# Exploring a minibinder interface on TonB

The surface of TonB covered by this minibinder is mostly beta strand, with a helix at one edge and loops at another. It mixes exposed hydrophobic side chains with polar and charged ones. The target is the energy transducer TonB from Bacteroidota, possibly a single domain of it, and the binder has 89 residues.

Target sequence: MGLEAFYKYIGANYKIPEEVTKNKLKGRVFASFIVEKDGSLSNIKILRDMGYGTGEEAVRVLKESPKWKPGKINGKPVRTMYSLPISIKSE

Starting binder: GNLDKLFDKIFGEDFDFAEFLELMLKNKRNHDSPEVKKFAKRWEALLKEKGLKLKDFKSYKDYRAFVKSLSEEDKQLFRIYGNFGENIQ

Predicted complex (target, then binder):
């Protein structure tokens, strides 16, 4: 799974906590993780969230994500570390 | 191209990119992996060498320009540790 597919996956699977929707909150969850050589994710950390379970939900969707395409250097897969925002917006 | 458009959505108009980088660097400084911590120290040294601070990075374009200015050895470190998914093959 690549970056664009990841954000599609997030859009389809991230469940916005009720408190965020109820209070019409906007914000971002910042997540960090390692993509392993086999495409699995490890070392998932939430650098910042909005509270209300927004970080925990990010961990759930990351743990359940399809395998990522591994990073490569000179044709060899390598472990890579990503840091990405997830935008949370309720209307 | 298409990656630039995706990053414009991800790091869009109301995104505090400098704050994001500060959190990213802090996480790497405090990481369990010695290799990640070593990268964080190298990143700080490079900022100092170039007279830059993280608050000077207003957008992803500023970050990309900074990385592009580095030696090939340092660029490779950023491909591994300072990546936002742009190097997915």
């Amino acid at each position: 799974m690549g970056l664009e597919a990841f954000y599609k996956y997030i859009g389809a699977n991230y469940k916005i906590p009720e408190e965020v929707t109820k209070n019409k909150l906007k914000g971002r969850v910042f997540a960090s993780f390692i993509v392993e050589k086999d495409g699995s994710l490890s070392n998932i950390k939430i650098l910042r969230d909005m509270g209300y379970g927004t970080g925990e939900e990010a961990v759930r969707v990351l743990k359940e994500s399809p395998k990522w395409k591994p990073g490569k250097i000179n044709g060899k897969p390598v472990r890579t570390m990503y840091s990405l925002p997830i935008s949370i917006k309720s209307e | 191209g298409n990656l630039d458009k995706l990053f414009d959505k991800i790091f869009g108009e109301d995104f505090d990119f400098a704050e994001f980088l500060e959190l990213m660097l802090k996480n790497k400084r405090n990481h369990d992996s010695p290799e990640v911590k070593k990268f964080a120290k190298r990143w700080e040294a490079l900022l100092k060498e170039k007279g830059l601070k993280l608050k000077d990075f207003k957008s992803y374009k500023d970050y990309r320009a900074f990385v592009k200015s580095l030696s090939e050895e340092d660029k490779q470190l950023f491909r591994i540790y300072g990546n936002f998914g742009e190097n997915i093959q």

All structures and outcomes here are computed rather than measured, with each variant's effect inferred from how a structure prediction model rates the interface. Every mutation is in the binder, and each variant is built on and compared with the current lead, initially the starting design.

## Leucine 6 to arginine, phenylalanine 20 to valine, phenylalanine 84 to alanine

This variant ranks far worse. The binder's Phe20, in helix 2, lies across TonB's Phe30, Ser83, Leu84 and Pro85, whereas valine reaches only Phe30. Arg6, in helix 1, trades packing against the target's Leu3 and Glu4 for a salt bridge to Glu4, and the pose shifts. Lost hydrophobic coverage is a plausible cause, though the mutations cannot be separated.

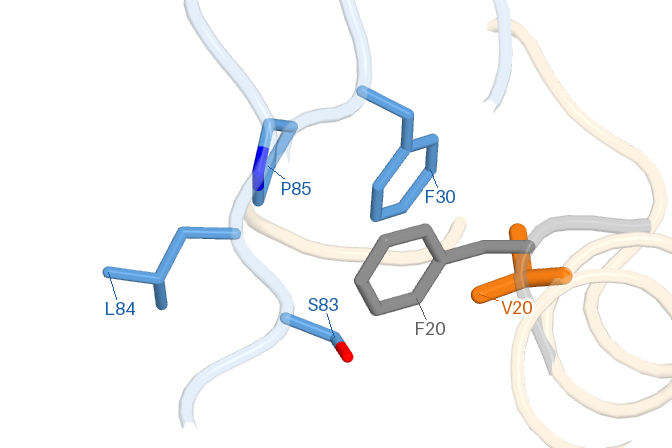
Phenylalanine 20 to valine beside TonB's Phe30, Ser83, Leu84 and Pro85, with the old side chain gray, the new one orange and target residues blue. Throughout, dashed lines are the polar contacts of just the one model drawn; the text goes by what most predictions agree on, which may be fewer bonds.

## Phenylalanine 11 to valine, asparagine 83 to isoleucine

The ranking holds steady. Both positions lie in binder loops. Val11 still rests on TonB's Pro85 and adds a backbone hydrogen bond to Arg28. Ile83 gives up asparagine's packing on the target's Tyr82 and pairs backbone to backbone with Ser83. Neither mutation is kept.

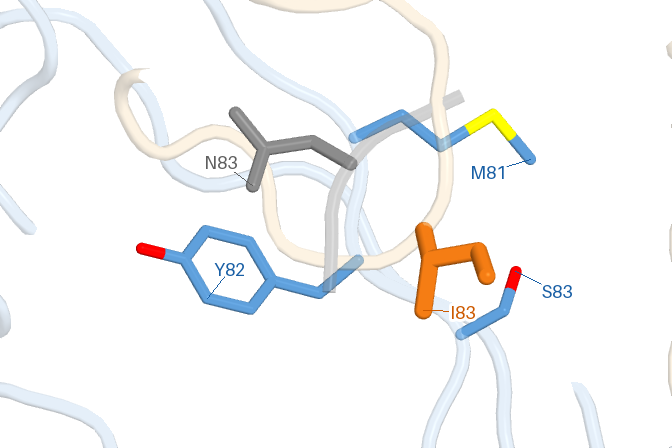
Asparagine 83 to isoleucine, with the target's Met81, Tyr82 and Ser83.

## Leucine 23 to valine, isoleucine 80 to valine

Shortening these side chains makes no real difference to the ranking. Val23 stays on TonB's Phe30 and touches Leu47 instead of Arg48. In helix 5, Val80 loses the target's Ile73 but retains the backbone hydrogen bond to Met81, which needs no particular side chain. The lead stands.

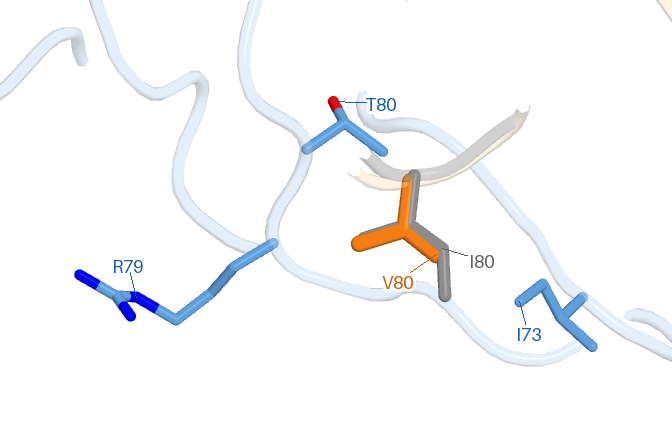
Isoleucine 80 to valine near TonB's Ile73, Arg79 and Thr80.

## Glutamate 19 to proline, histidine 31 to phenylalanine, arginine 79 to tyrosine

The result is level with the current lead, which stays. Pro19 forfeits a salt bridge to TonB's Arg48. Phe31 extends its reach from the target's Met81 to Ile34 and Asn43, while Tyr79 settles against Lys72 and Ile73. These additions may offset the lost bridge, or all may matter little.

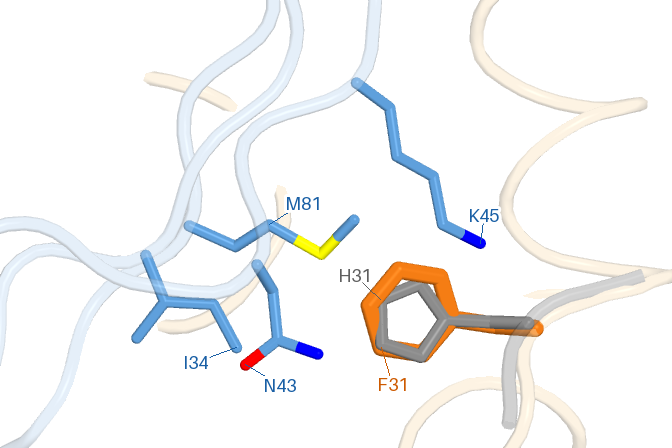
Histidine 31 to phenylalanine among the target's Ile34, Asn43, Lys45 and Met81.

## Phenylalanine 11 to proline, phenylalanine 15 to glycine, glutamate 19 to glutamine

Predicted binding is essentially unchanged, and the mutations are set aside. Gly15 abandons the ring's contacts with TonB's Arg28, Phe30 and Pro85, and position 11 moves from Pro85 to Lys26. Gln19 holds the target's Arg48 through a hydrogen bond instead of a salt bridge. The contacts do not explain why removing these loop aromatics costs so little.

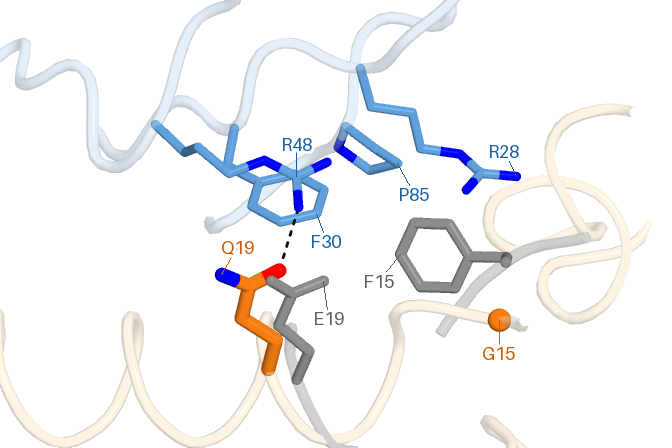
Phenylalanine 15 to glycine and glutamate 19 to glutamine, with TonB's Arg28, Phe30, Arg48 and Pro85.

## Glutamine 76 to tryptophan, isoleucine 88 to aspartate, glutamine 89 to glutamate

This set ranks about the same and is not adopted. Trp76 leans on TonB's Ile73, just as glutamine does. At the binder's tail, Asp88 loses the target's Tyr82 and Glu89 finds no lasting partner, suggesting that the tip contributes little.

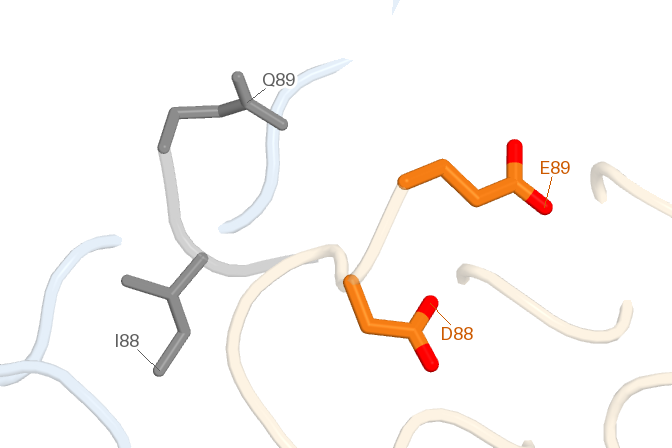
Isoleucine 88 to aspartate and glutamine 89 to glutamate, with the old binder laid onto the new pose and no target residue close enough to draw.

## Leucine 6 to phenylalanine, glutamate 19 to methionine, phenylalanine 20 to proline

A large predicted loss follows. Pro20 retains only TonB's Phe30, and proline can also distort a helix. The binder's Phe15 comes away from the target's Phe30 and Pro85 too. Met19 packs against TonB's Phe30 and Arg48, while Phe6 moves from Leu3 toward Tyr7. Losing the ring at position 20 again looks costly, but position 6 has changed both times.

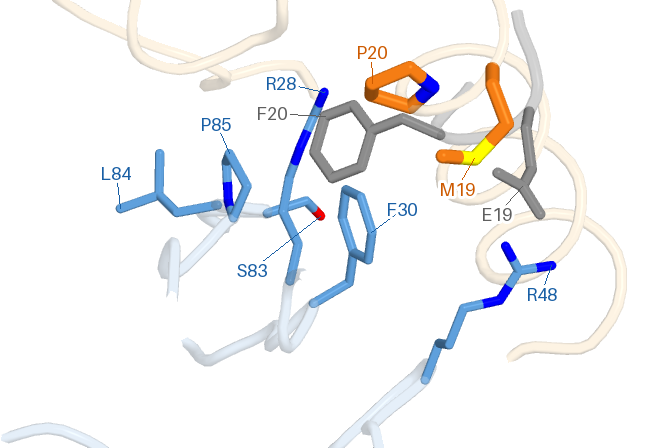
Phenylalanine 20 to proline and glutamate 19 to methionine, facing the target's Arg28, Phe30, Arg48 and Ser83 through Pro85.

## Asparagine 27 to aspartate, lysine 28 to leucine

The pair brings neither a predicted gain nor a loss. In helix 2, Asp27 preserves contacts with TonB's Ser32 and Leu47 and adds a salt bridge to Lys45. Leu28 packs against the target's Met81, which lysine only grazes. The chemistry looks complementary, yet the lead remains unchanged.

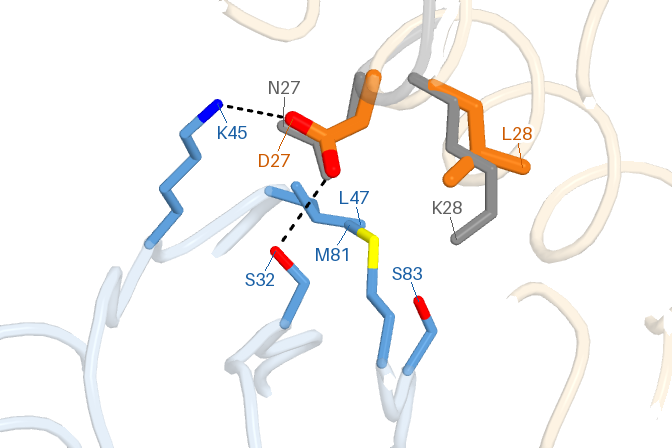
Asparagine 27 to aspartate and lysine 28 to leucine, with TonB's Ser32, Lys45, Leu47, Met81 and Ser83.

## Isoleucine 10 to valine, glutamate 19 to phenylalanine

The variant ties with the current lead and is dropped. Val10 covers TonB's Tyr7 and Pro85 as isoleucine does. Phe19 replaces the salt bridge with packing against the target's Phe30 and Arg48, further evidence that position 19 need not be charged.

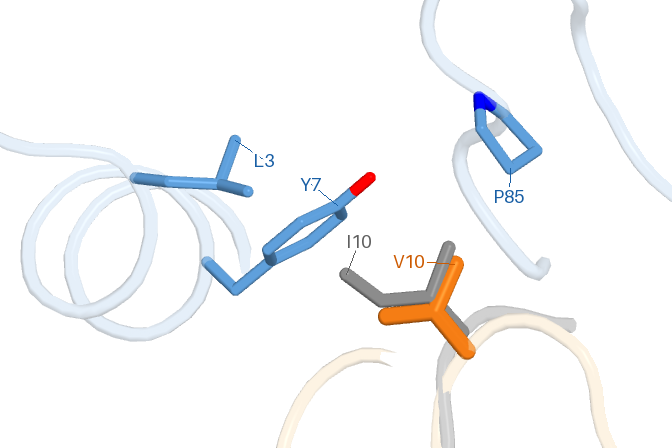
Isoleucine 10 to valine beside the target's Leu3, Tyr7 and Pro85.

## Asparagine 27 to aspartate, lysine 28 to arginine, asparagine 83 to proline

This combination ranks better and becomes the current lead. Asp27 bridges to TonB's Lys45, while Arg28 lies along Met81 and hydrogen bonds to Ser83. Pro83 packs against that same serine and pairs with its backbone. Nearby, the binder's Phe84 gains the target's Leu84, and Asn87 reaches TonB's Leu3 and Tyr82.

Asp27 brought no gain alongside Leu28, so arginine, proline or the combination probably matters. Proline may help by stiffening the loop against the target's strand.

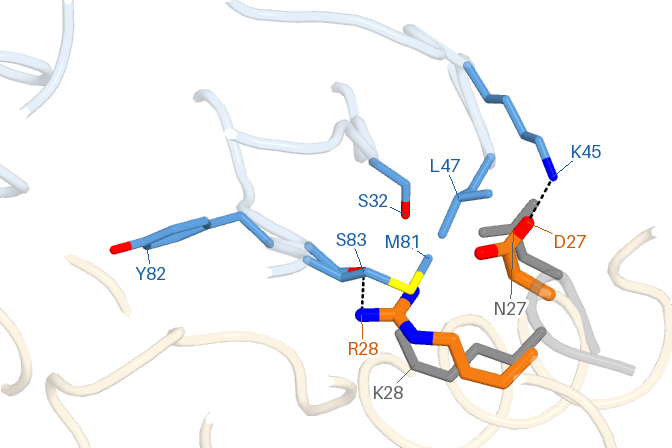
Asparagine 27 to aspartate and lysine 28 to arginine, with TonB's Ser32, Lys45, Leu47 and Met81 through Ser83.

## Glycine 12 to proline, leucine 23 to alanine, aspartate 32 to glutamate

These mutations are predicted to improve binding, and all are carried forward. Glu32, in a loop, forms a salt bridge with TonB's Lys45, where the shorter aspartate has no steady contact. Ala23 keeps the target's Phe30 but releases Arg48, against which the binder's Glu19 now packs. Pro12 only brushes TonB's Arg28. Longer reach toward the lysine is an attractive explanation, though untested alone.

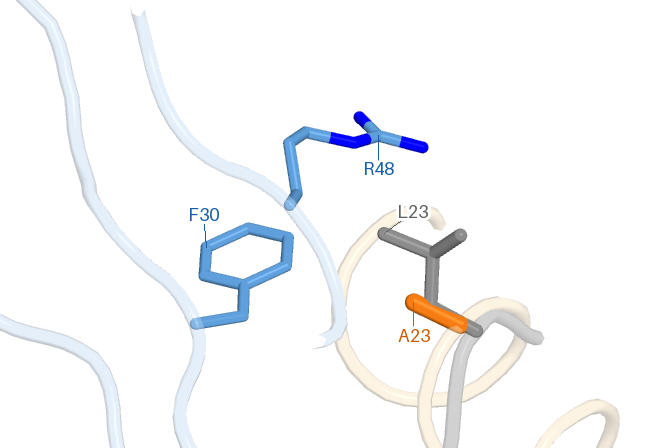
Leucine 23 to alanine beside the target's Phe30 and Arg48.

## Phenylalanine 11 to isoleucine, arginine 79 to tyrosine, phenylalanine 84 to tyrosine

The variant is inferior by the score and is discarded. Tyr79 gains contacts along TonB's Gly71 to Ile73, and Tyr84 touches Leu3 as well as Leu84. However, the binder's Ile10 and Ile11 both fail to pack on the target's Pro85. The bridge from Glu32 to TonB's Lys45 also disappears, as does Glu86's hydrogen bond to the backbone of TonB's Lys72. These losses may outweigh the additions.

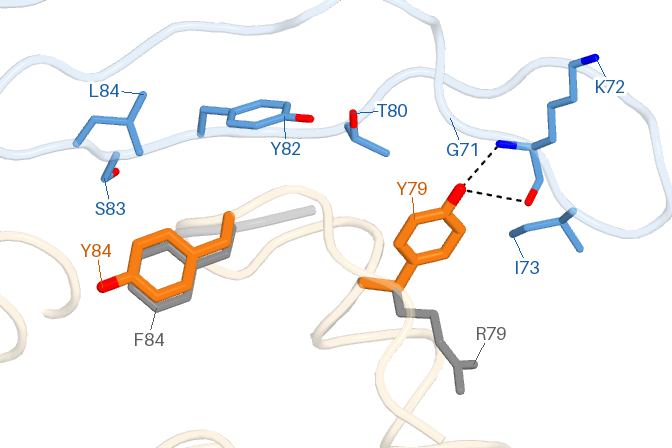
Phenylalanine 84 to tyrosine and arginine 79 to tyrosine, near TonB's Gly71 through Ile73, Thr80 and Tyr82 through Leu84.

## Leucine 6 to tyrosine, aspartate 14 to tyrosine, phenylalanine 20 to valine

This variant ranks far worse, and its placement is too uncertain to read new contacts. It removes Asp14, which forms a salt bridge with TonB's Arg28, along with the Leu6 and Phe20 side chains that pack against the target. Suspicion again falls on position 20, with position 6 still a possible contributor.

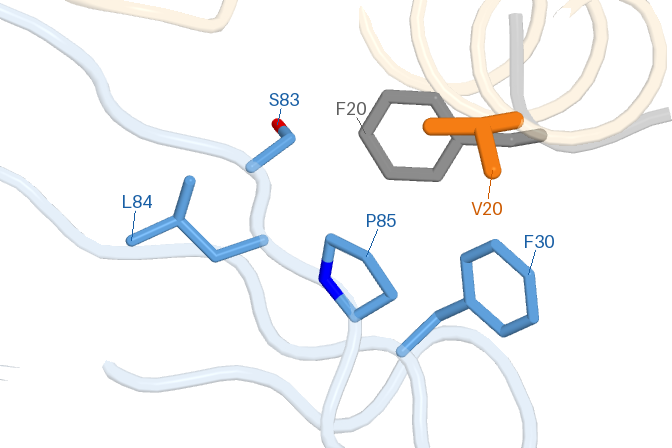
Phenylalanine 20 to valine, shown with the target's Phe30, Ser83, Leu84 and Pro85.

## Aspartate 27 to glutamate, tryptophan 43 to phenylalanine

Here there is a predicted gain, making this the current lead. Glu27 drops the hydrogen bond that aspartate makes to TonB's Ser32 in the previous lead, but packs along Lys45 while keeping the salt bridge and the Leu47 contact. The binder's Ala23 also reaches that leucine. Glutamate's extra methylene may fit better here. Position 43, in helix 3, has no steady target contact either way, though an indirect effect is possible.

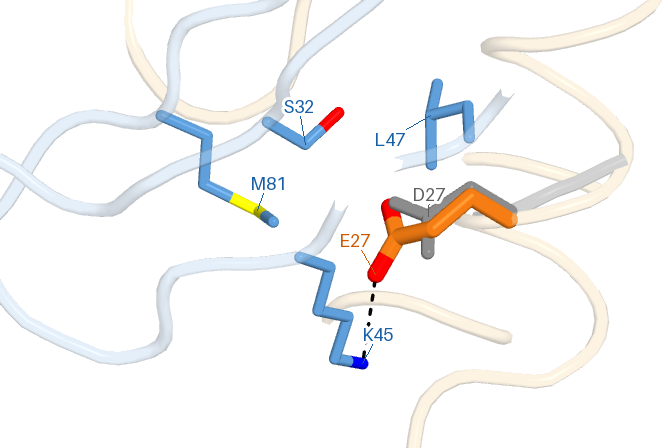
Aspartate 27 to glutamate among TonB's Ser32, Lys45, Leu47 and Met81.

## Arginine 28 to tyrosine, histidine 31 to glutamine, tyrosine 81 to isoleucine

The changes are predicted to impair binding and are not retained. In the lead, the binder's Arg28 hydrogen bonds to both Ser32 and Ser83 of TonB. Tyrosine keeps Ser83 and the packing on Met81 but misses Ser32, and Glu27 loses its bridge to the target's Lys45. Gln31 gains a hydrogen bond to TonB's Asn43, apparently too little to compensate, while position 81 stays marginal.

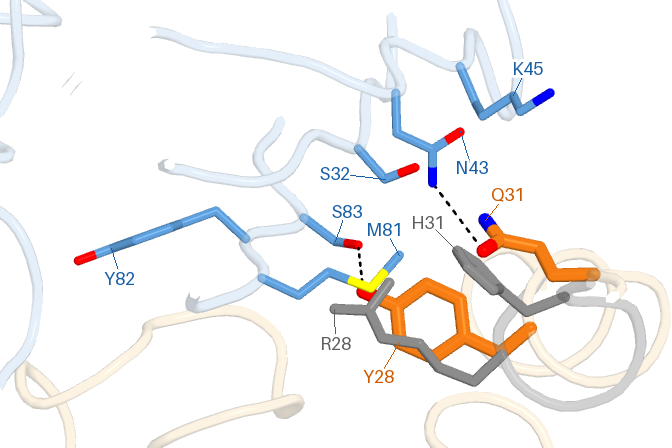
Arginine 28 to tyrosine and histidine 31 to glutamine, with the target's Ser32, Asn43, Lys45 and Met81 through Ser83.

## Glutamate 19 to aspartate, glutamine 76 to arginine, glutamate 86 to aspartate

The ranking is effectively unchanged, so the lead stays. Asp19 still bridges to TonB's Arg48, and Arg76 still rests on Ile73. Asp86 loses the hydrogen bond to the target's Lys72 backbone, while the binder's Gly85 gains a backbone bond to Met81, perhaps an even exchange.

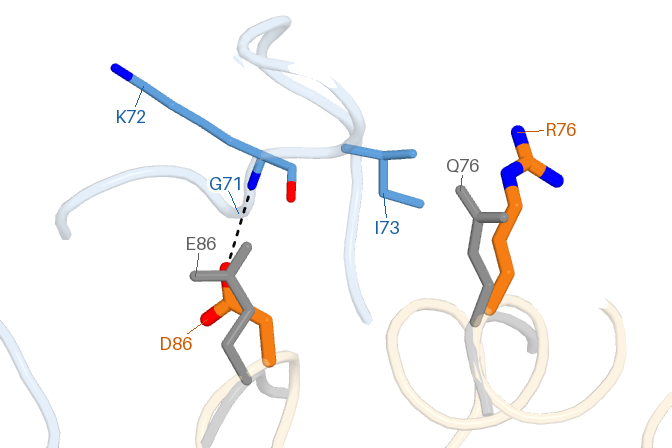
Glutamate 86 to aspartate and glutamine 76 to arginine beside TonB's Gly71, Lys72 and Ile73.

## Leucine 6 to isoleucine, glutamate 86 to proline

This pair matches the current lead without displacing it. Ile6 keeps TonB's Glu4 but loses Leu3. Pro86 swaps the bond to the target's Lys72 for packing on Thr80 and Tyr82, and Gly85 again pairs with TonB's Met81. This loop seems to have several comparable arrangements.

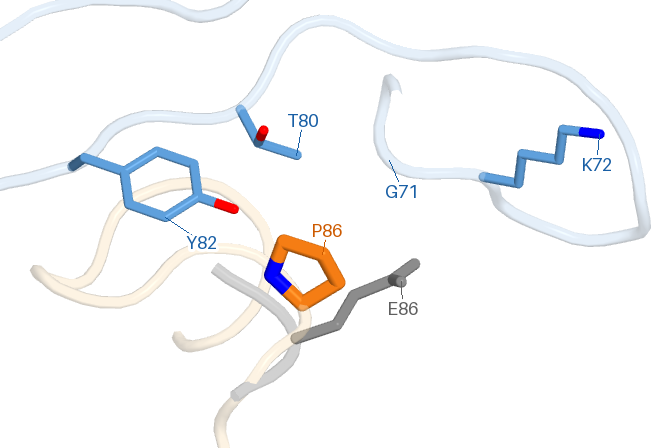
Glutamate 86 to proline near the target's Gly71, Lys72, Thr80 and Tyr82.

## Arginine 28 to tyrosine, proline 83 to glycine

The variant ranks worse and is left behind. Tyr28 again misses TonB's Ser32. Gly83 makes backbone bonds to the target's Met81 and Ser83 but lacks proline's packing, and the binder's Asn87 loses its bond to Tyr82. Both Tyr28 variants fall back, suggesting that arginine's forked end suits the two serines, although loop flexibility could also contribute here.

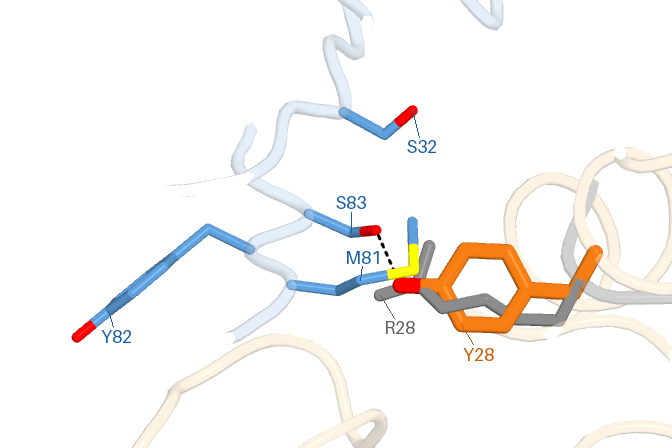
Arginine 28 to tyrosine, with TonB's Ser32, Met81, Tyr82 and Ser83.

## What the predictions favor against TonB

The best design is the one made by aspartate 27 to glutamate and tryptophan 43 to phenylalanine. It also carries Pro12, Ala23, Arg28, Glu32 and Pro83, ranks far better than the start, and has a confidently predicted interface.

Final binder: GNLDKLFDKIFPEDFDFAEFLEAMLKERRNHESPEVKKFAKRFEALLKEKGLKLKDFKSYKDYRAFVKSLSEEDKQLFRIYGPFGENIQ

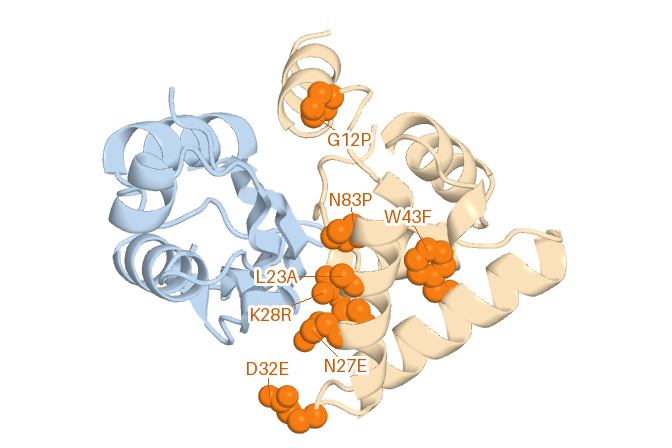
The whole final complex, with TonB pale blue, the binder pale orange and side chains that differ from the start as orange spheres.

The predictions favor a broad hydrophobic side chain at binder position 20, where phenylalanine spans TonB's Phe30, Ser83, Leu84 and Pro85. Beside the target's helix, leucine or isoleucine suits position 6. Every large loss changes both positions, so the safer course is to avoid valine or proline at 20 and arginine or aromatics at 6.

On the polar side, the favored arrangement has glutamates at binder positions 27 and 32 meeting TonB's Lys45, with arginine rather than tyrosine at 28 linking its Ser32 and Ser83. Proline at binder position 83 appears preferable to glycine for seating the loop along the target's strand. These preferences all come from mutations made in groups.

Position 23 can be small, and positions 19, 76 and 86 accept varied chemistry. Adding aromatics around the rim brings no predicted gain in these variants, and is best avoided where it comes at the expense of packing on TonB's Pro85 or charge pairing with its Lys45.